# Design review: a minibinder for Ubiquitin-related modifier 1

An exposed isoleucine, set on a short helix among acidic residues, marks this site on Ubiquitin-related modifier 1 from Encephalitozoon cuniculi.

Target sequence: MKFRFNGASNVELNNREIELTREEVEGSSIATVGDALRYLFGKYAETRDSFFDHHGELVHGTICIINKMDWEILEKERSPVKHGDHIVLISTIHGG

Starting binder, 76 residues: SIPARIAVRAGELARERDGTLAQMRALKAEILRTKRMVQNGEGDPVAVRRLYRSQLAAYRKLIARAISVKEQMAAL

Computed backbone of the complex, before any changes:
Amino acid sequence: MKFRFNGASNVELNNREIELTREEVEGSSIATVGDALRYLFGKYAETRDSFFDHHGELVHGTICIINKMDWEILEKERSPVKHGDHIVLISTIHGG
Amino acid sequence: SIPARIAVRAGELARERDGTLAQMRALKAEILRTKRMVQNGEGDPVAVRRLYRSQLAAYRKLIARAISVKEQMAAL
């Protein structure tokens, strides 16, 4: 499972791809986008300032793309995910 | 000068990004309305499903555009 980032305030994050191994996805019981985002929030603190509020939810206005489709068109947090999926987070807030 | 041309190009890309995001927001609202029609069996099922597929295809193009604009901005 791969995460990419667009519009993060941390420029280094915008050039980064975070990959979860199959063992991480299955071992952490990641089955939905909500599970995946919670894992990202918990393990990769560098993502918090750009994409998450203090409760670990995506900041309002963040676009979450699952395999080339907006999660709001799918089932949002309940949208199913698999190890081979690609998630892109796009911040609509203009940060440095 | 080179710095002035970079600033002009950055402004053009920023406007395109903002326009693309606005188009995505508007089309997403339309897609959600069409999705509801599909789910509820409203309207002509063939026409509504064709519209839905067309809207999704257009939305995918906007996603690719937003990513492409970001990549061009990073290259300045």

Two binder helices lie across that isoleucine, target I73, and the neighboring strands. All structures and binding effects here are computed, not measured.

## 1. D18H+K70T

Binder D18, in helix 1, grazes target H94. Binder K70, in helix 2, hydrogen-bonds to the backbone of target F5 and N14 and rests against N6 and N14. Together, the edits are predicted to favor binding strongly, and this mutant becomes the working design.

Binder H18 has no lasting contact, while T70 hydrogen-bonds to target N6. Binder L21 now meets target T92, and binder E71 forms a salt bridge with target R4. The shorter threonine may let the helix settle closer, though neither edit is tested alone.

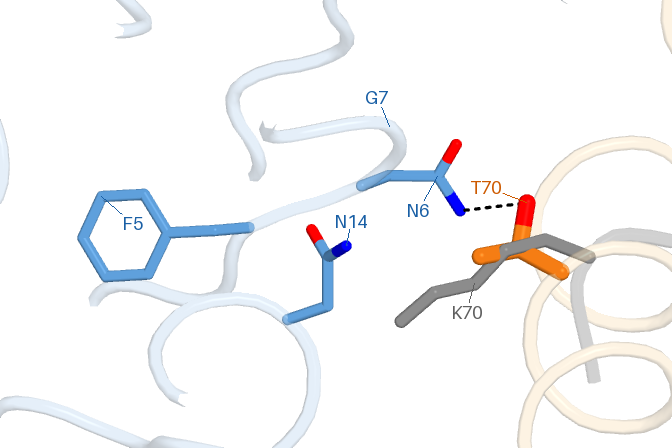
K70T, with the old side chain gray, the new one orange, and target F5, N6, G7 and N14 blue. Here and below, any dashes link polar atoms that lie close in one sampled model; only those that persist from model to model count as bonds in the text.

## 2. R17Y+Y59D

Binder R17, in helix 1, hydrogen-bonds to target N6 and the S91 backbone. Binder Y59, in helix 2, hydrogen-bonds to target D70 and leans on D70 and I73. Carrying both edits, the binder is about unchanged in predicted binding, so the working design stands.

Binder Y17 keeps the bond to target S91 and touches I90, while binder D59 only skims target D70 and I73. New packing by binder I67 may offset that loss.

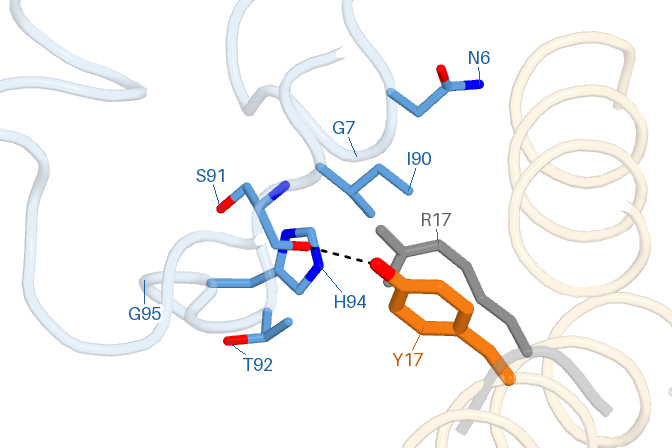
R17Y near target N6, I90 and S91.

## 3. V48L+R60K

In binder helix 2, V48 has no stable target contact and R60 lies against target M69. These edits are expected to leave the complex about as stable, and neither is kept.

Binder L48 stays out of the interface and K60 still meets target M69, probably because lysine offers a similar aliphatic stem.

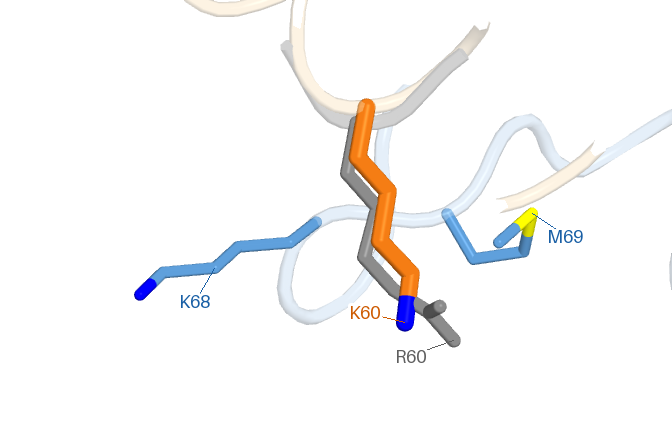
R60K beside target K68 and M69.

## 4. R17Y

This edit alone replaces the arginine that bonds to target N6 and S91. It leaves predicted affinity much the same and is not carried forward.

The tyrosine retains the bond to the target S91 backbone, so arginine seems dispensable. Comparison with mutant 2 suggests that Y59D also costs little, at least alongside R17Y.

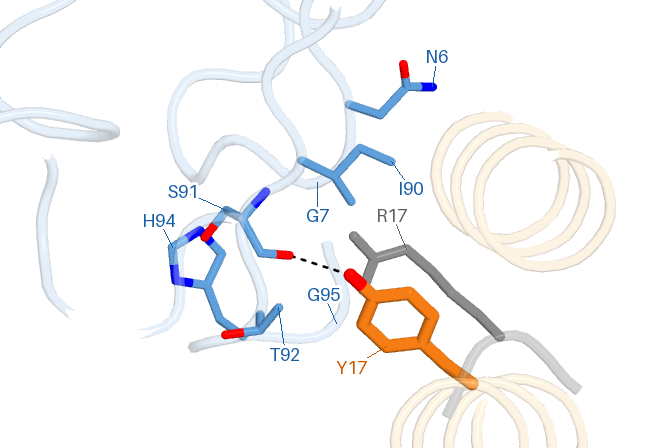
R17Y among target N6, G7, I90 and S91.

## 5. A14Q

Binder A14, in helix 1, makes no consistent target contact. The A14Q mutant is predicted to bind on par with the working design, which stays.

The glutamine only brushes target H94, and binder R17 loses its bond to target N6. The position appears peripheral.

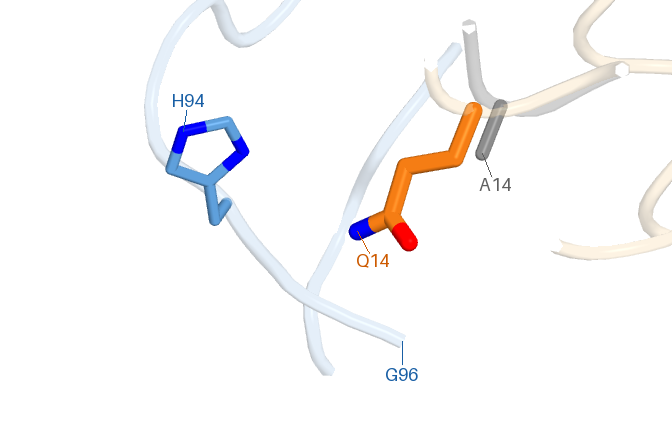
A14Q near target H94 and G96.

## 6. R60Y+I63D

In binder helix 2, R60 touches target M69, and I63 sits against target I65 and M69. In the prediction, the pair heavily disfavors binding and is dropped.

The mutant has no reliable placement on the target. A carboxylate facing a hydrophobic patch is a plausible cause, but the tyrosine may contribute.

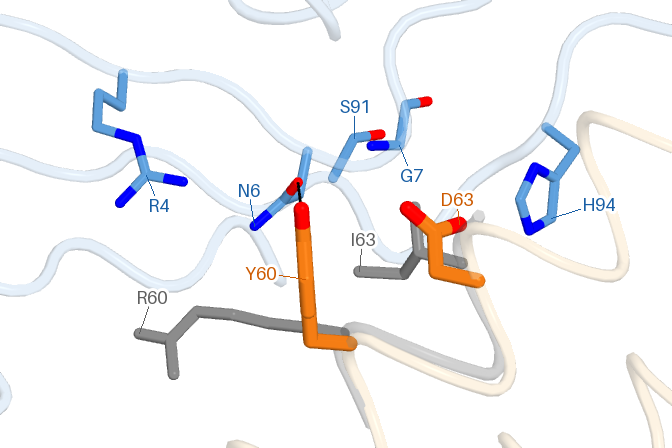
R60Y+I63D, with the earlier binder overlaid on the new pose, near target R4, N6, G7, S91 and H94.

## 7. I31W

Binder I31, in helix 1, rests on target I73. With I31W, the binder is greatly impaired in modelled binding, so isoleucine stays.

The tryptophan reaches target M69 as well as I73, but binder L56 leaves target I73, binder L21 leaves target T92, and binder K35 loses its bond to target L74. The bulky ring probably displaces its neighbors, despite some new contacts elsewhere.

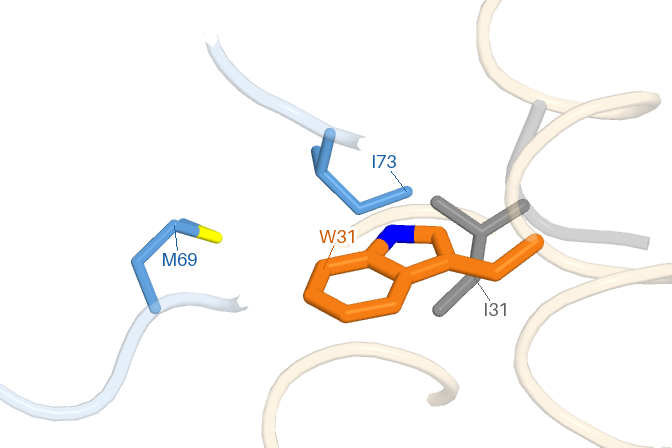
I31W beside target M69 and I73.

## 8. I63L

Binder I63, which covers target I65 and M69, becomes its isomer. The edit is expected to weaken the complex and is set aside.

Leucine keeps target I65 but trades M69 for K68, and binder L56 and Y59 both come away from target I73. Since hydrophobicity hardly changes, the branching of the side chain likely matters.

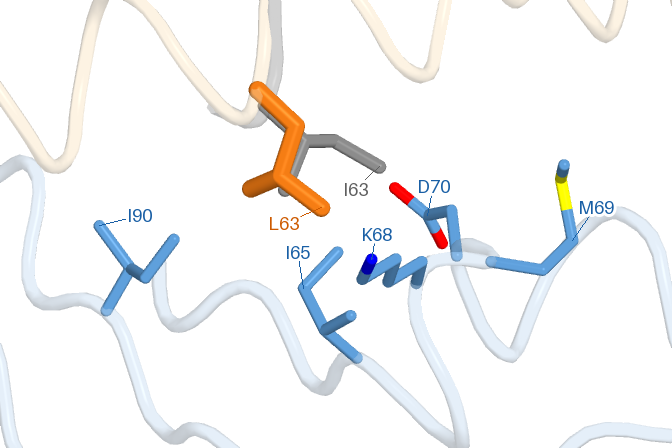
I63L among target I65, K68 and M69.

## 9. L21K+I63M

Binder L21, in helix 1, contacts target T92, and binder I63 contacts target I65 and M69. The double edit severely compromises predicted affinity and is not kept.

Binder K21 bonds to the target S91 backbone, while binder R17 loses its bonds to target N6 and S91. The methionine spreads over target I65, K68, M69 and D70. Two flexible side chains may fit less snugly than the branched originals, but their effects cannot be separated.

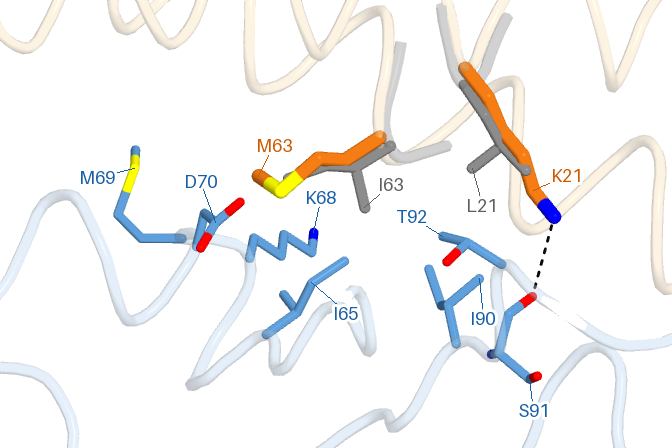
L21K+I63M with target I65, M69, S91 and T92.

## 10. K28N+K35F

In binder helix 1, K28 forms salt bridges with target D70 and E72, and K35 hydrogen-bonds to the backbone of target I73 and L74. This mutant is predicted to bind far more weakly than the working design and is discarded.

No dependable binding mode emerges. Removing both positive charges plausibly leaves the target's acidic groups and backbone carbonyls without partners, though either edit could dominate.

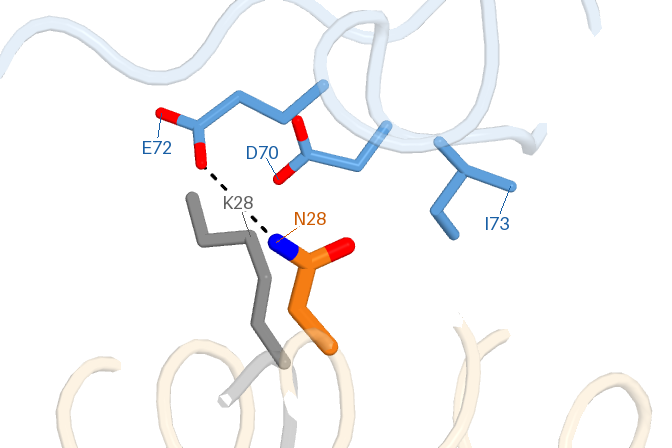
K28N beside target D70, E72 and I73.

## 11. I63E

Glutamate replaces the binder isoleucine lying on target I65 and M69. This edit is computed to disfavor binding sharply, and the working design stands.

The binder's position becomes uncertain. With no second edit involved, the result supports the inference that this patch resists a buried negative charge.

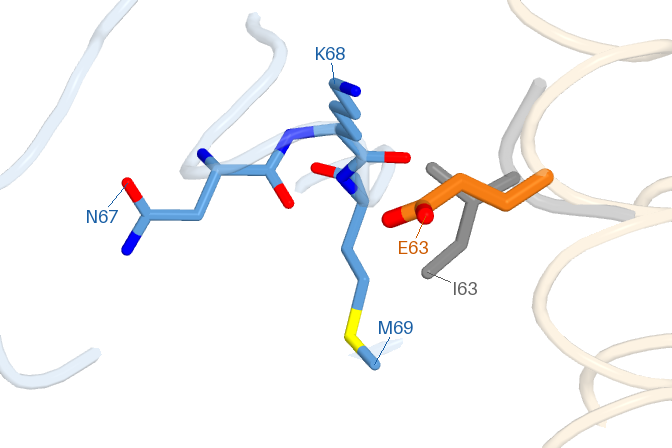
I63E, with the earlier binder overlaid on the new pose, near target N67, K68 and M69.

## 12. R17L+I31W

Binder R17 bonds to target N6 and S91, and binder I31 touches target I73. Carrying these edits, the binder is much impaired in predicted binding, and neither is retained.

The pose is too uncertain to interpret. I31W is damaging alone and may suffice as an explanation, leaving the effect of R17L unknown.

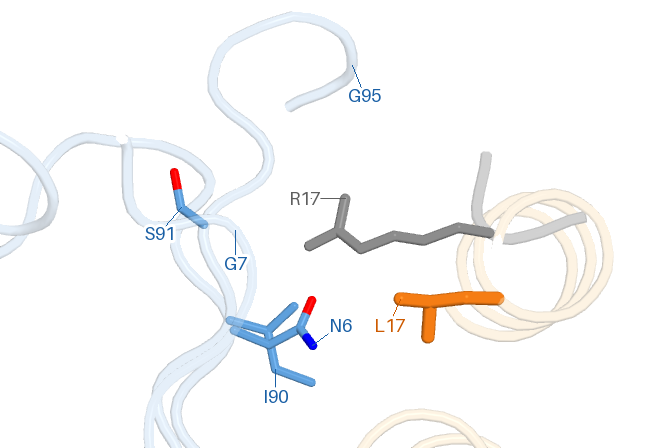
R17L near target N6, I90 and S91.

## 13. A66L

Binder A66, in helix 2, scarcely reaches target N6. A66L is expected to strengthen the complex, and it joins the working design.

The leucine settles against target I90. Neighboring binder I67 gains packing with target N6 and I90 and a backbone hydrogen bond to N6, while a few contacts lapse elsewhere. The larger nonpolar side chain probably fills space that alanine leaves over the strand.

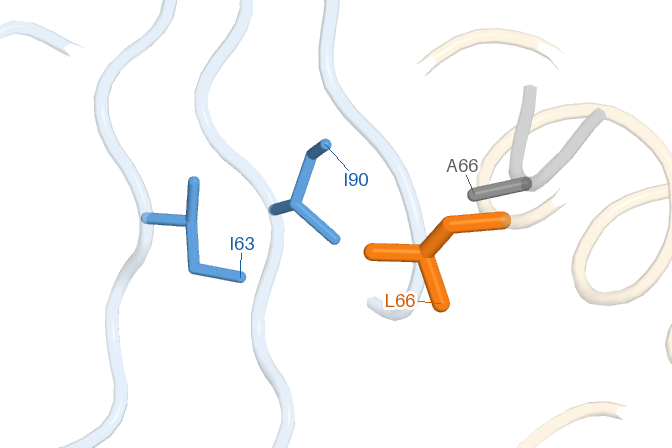
A66L beside target I63 and I90.

## 14. Y52I

Binder Y52, in helix 2, makes glancing contact with target I73. The edit has little effect on predicted affinity and is not adopted.

The isoleucine has no persistent target contact, which suggests that the ring adds little at this edge.

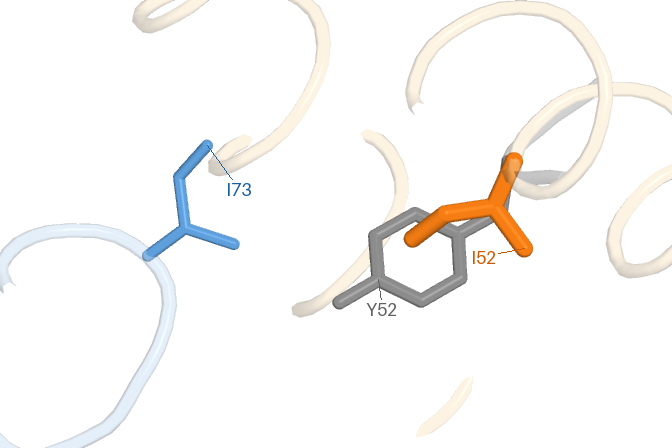
Y52I near target I73.

## 15. I67Q

Binder I67, in helix 2, lies against target N6 and I90, with a backbone hydrogen bond to N6. The I67Q mutant is expected to show far weaker binding than the working design, so isoleucine remains.

No trustworthy pose results. A polar amide is probably a poor cover for the nonpolar target I90.

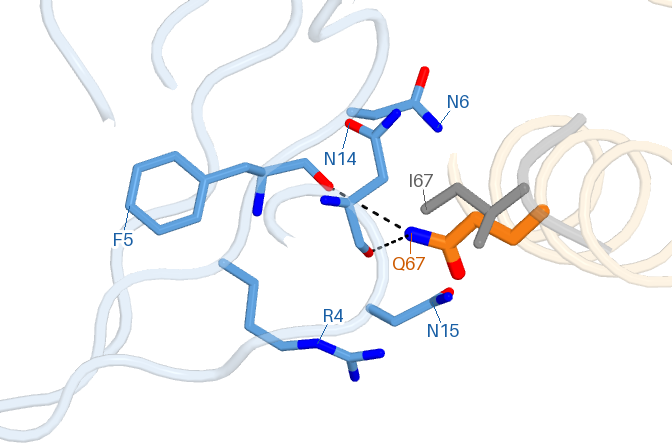
I67Q, with the earlier binder overlaid on the new pose, near target R4, F5, N6, N14 and N15.

## 16. T70Y

Binder T70 touches and hydrogen-bonds to target N6. T70Y is predicted to favor binding and is carried forward.

The tyrosine lies across target N6, G7 and I90 and hydrogen-bonds to the S91 backbone, which binder R17 releases. Its ring likely extends the packing over the strands while still offering a polar tip.

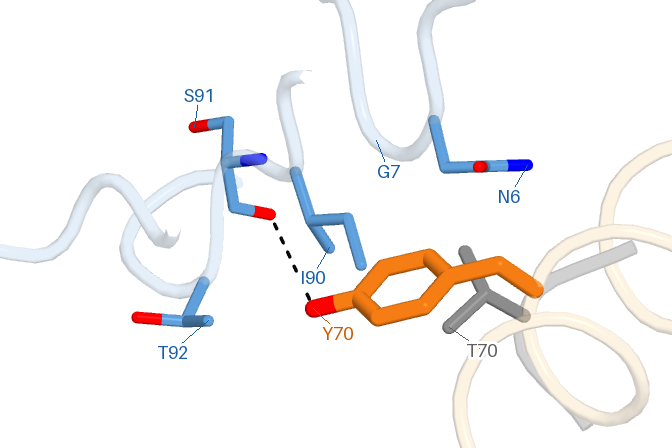
T70Y among target N6, G7, I90, S91 and T92.

## What this target wants from a binder

The best design overall is mutant 16, which carries D18H+A66L+K70Y relative to the start and is predicted to bind far better.

Final sequence: SIPARIAVRAGELARERHGTLAQMRALKAEILRTKRMVQNGEGDPVAVRRLYRSQLAAYRKLIARLISVYEQMAAL

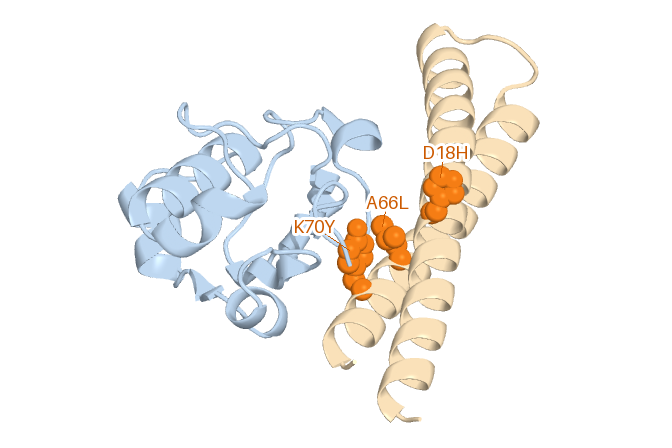
The final complex, with the target pale blue, the binder pale orange, and side chains that differ from the start as orange spheres.

The predictions favor closely fitted hydrophobic side chains: binder I63 on target I65 and M69, binder I31 on target I73, and binder L66 and I67 on target I90. At binder position 70 they prefer tyrosine, which combines packing with a bond to the target backbone. They also support keeping binder K28 and K35 opposite target D70, E72 and E75, and binder L21 on target T92, although that evidence comes from paired edits.

Binder positions 14, 48 and 52 appear tolerant, and R17Y, R60K and Y59D seem to cost little in the combinations tried. The predictions argue against tryptophan at binder position 31, an acidic residue or even leucine at 63, and a polar side chain such as glutamine at 67.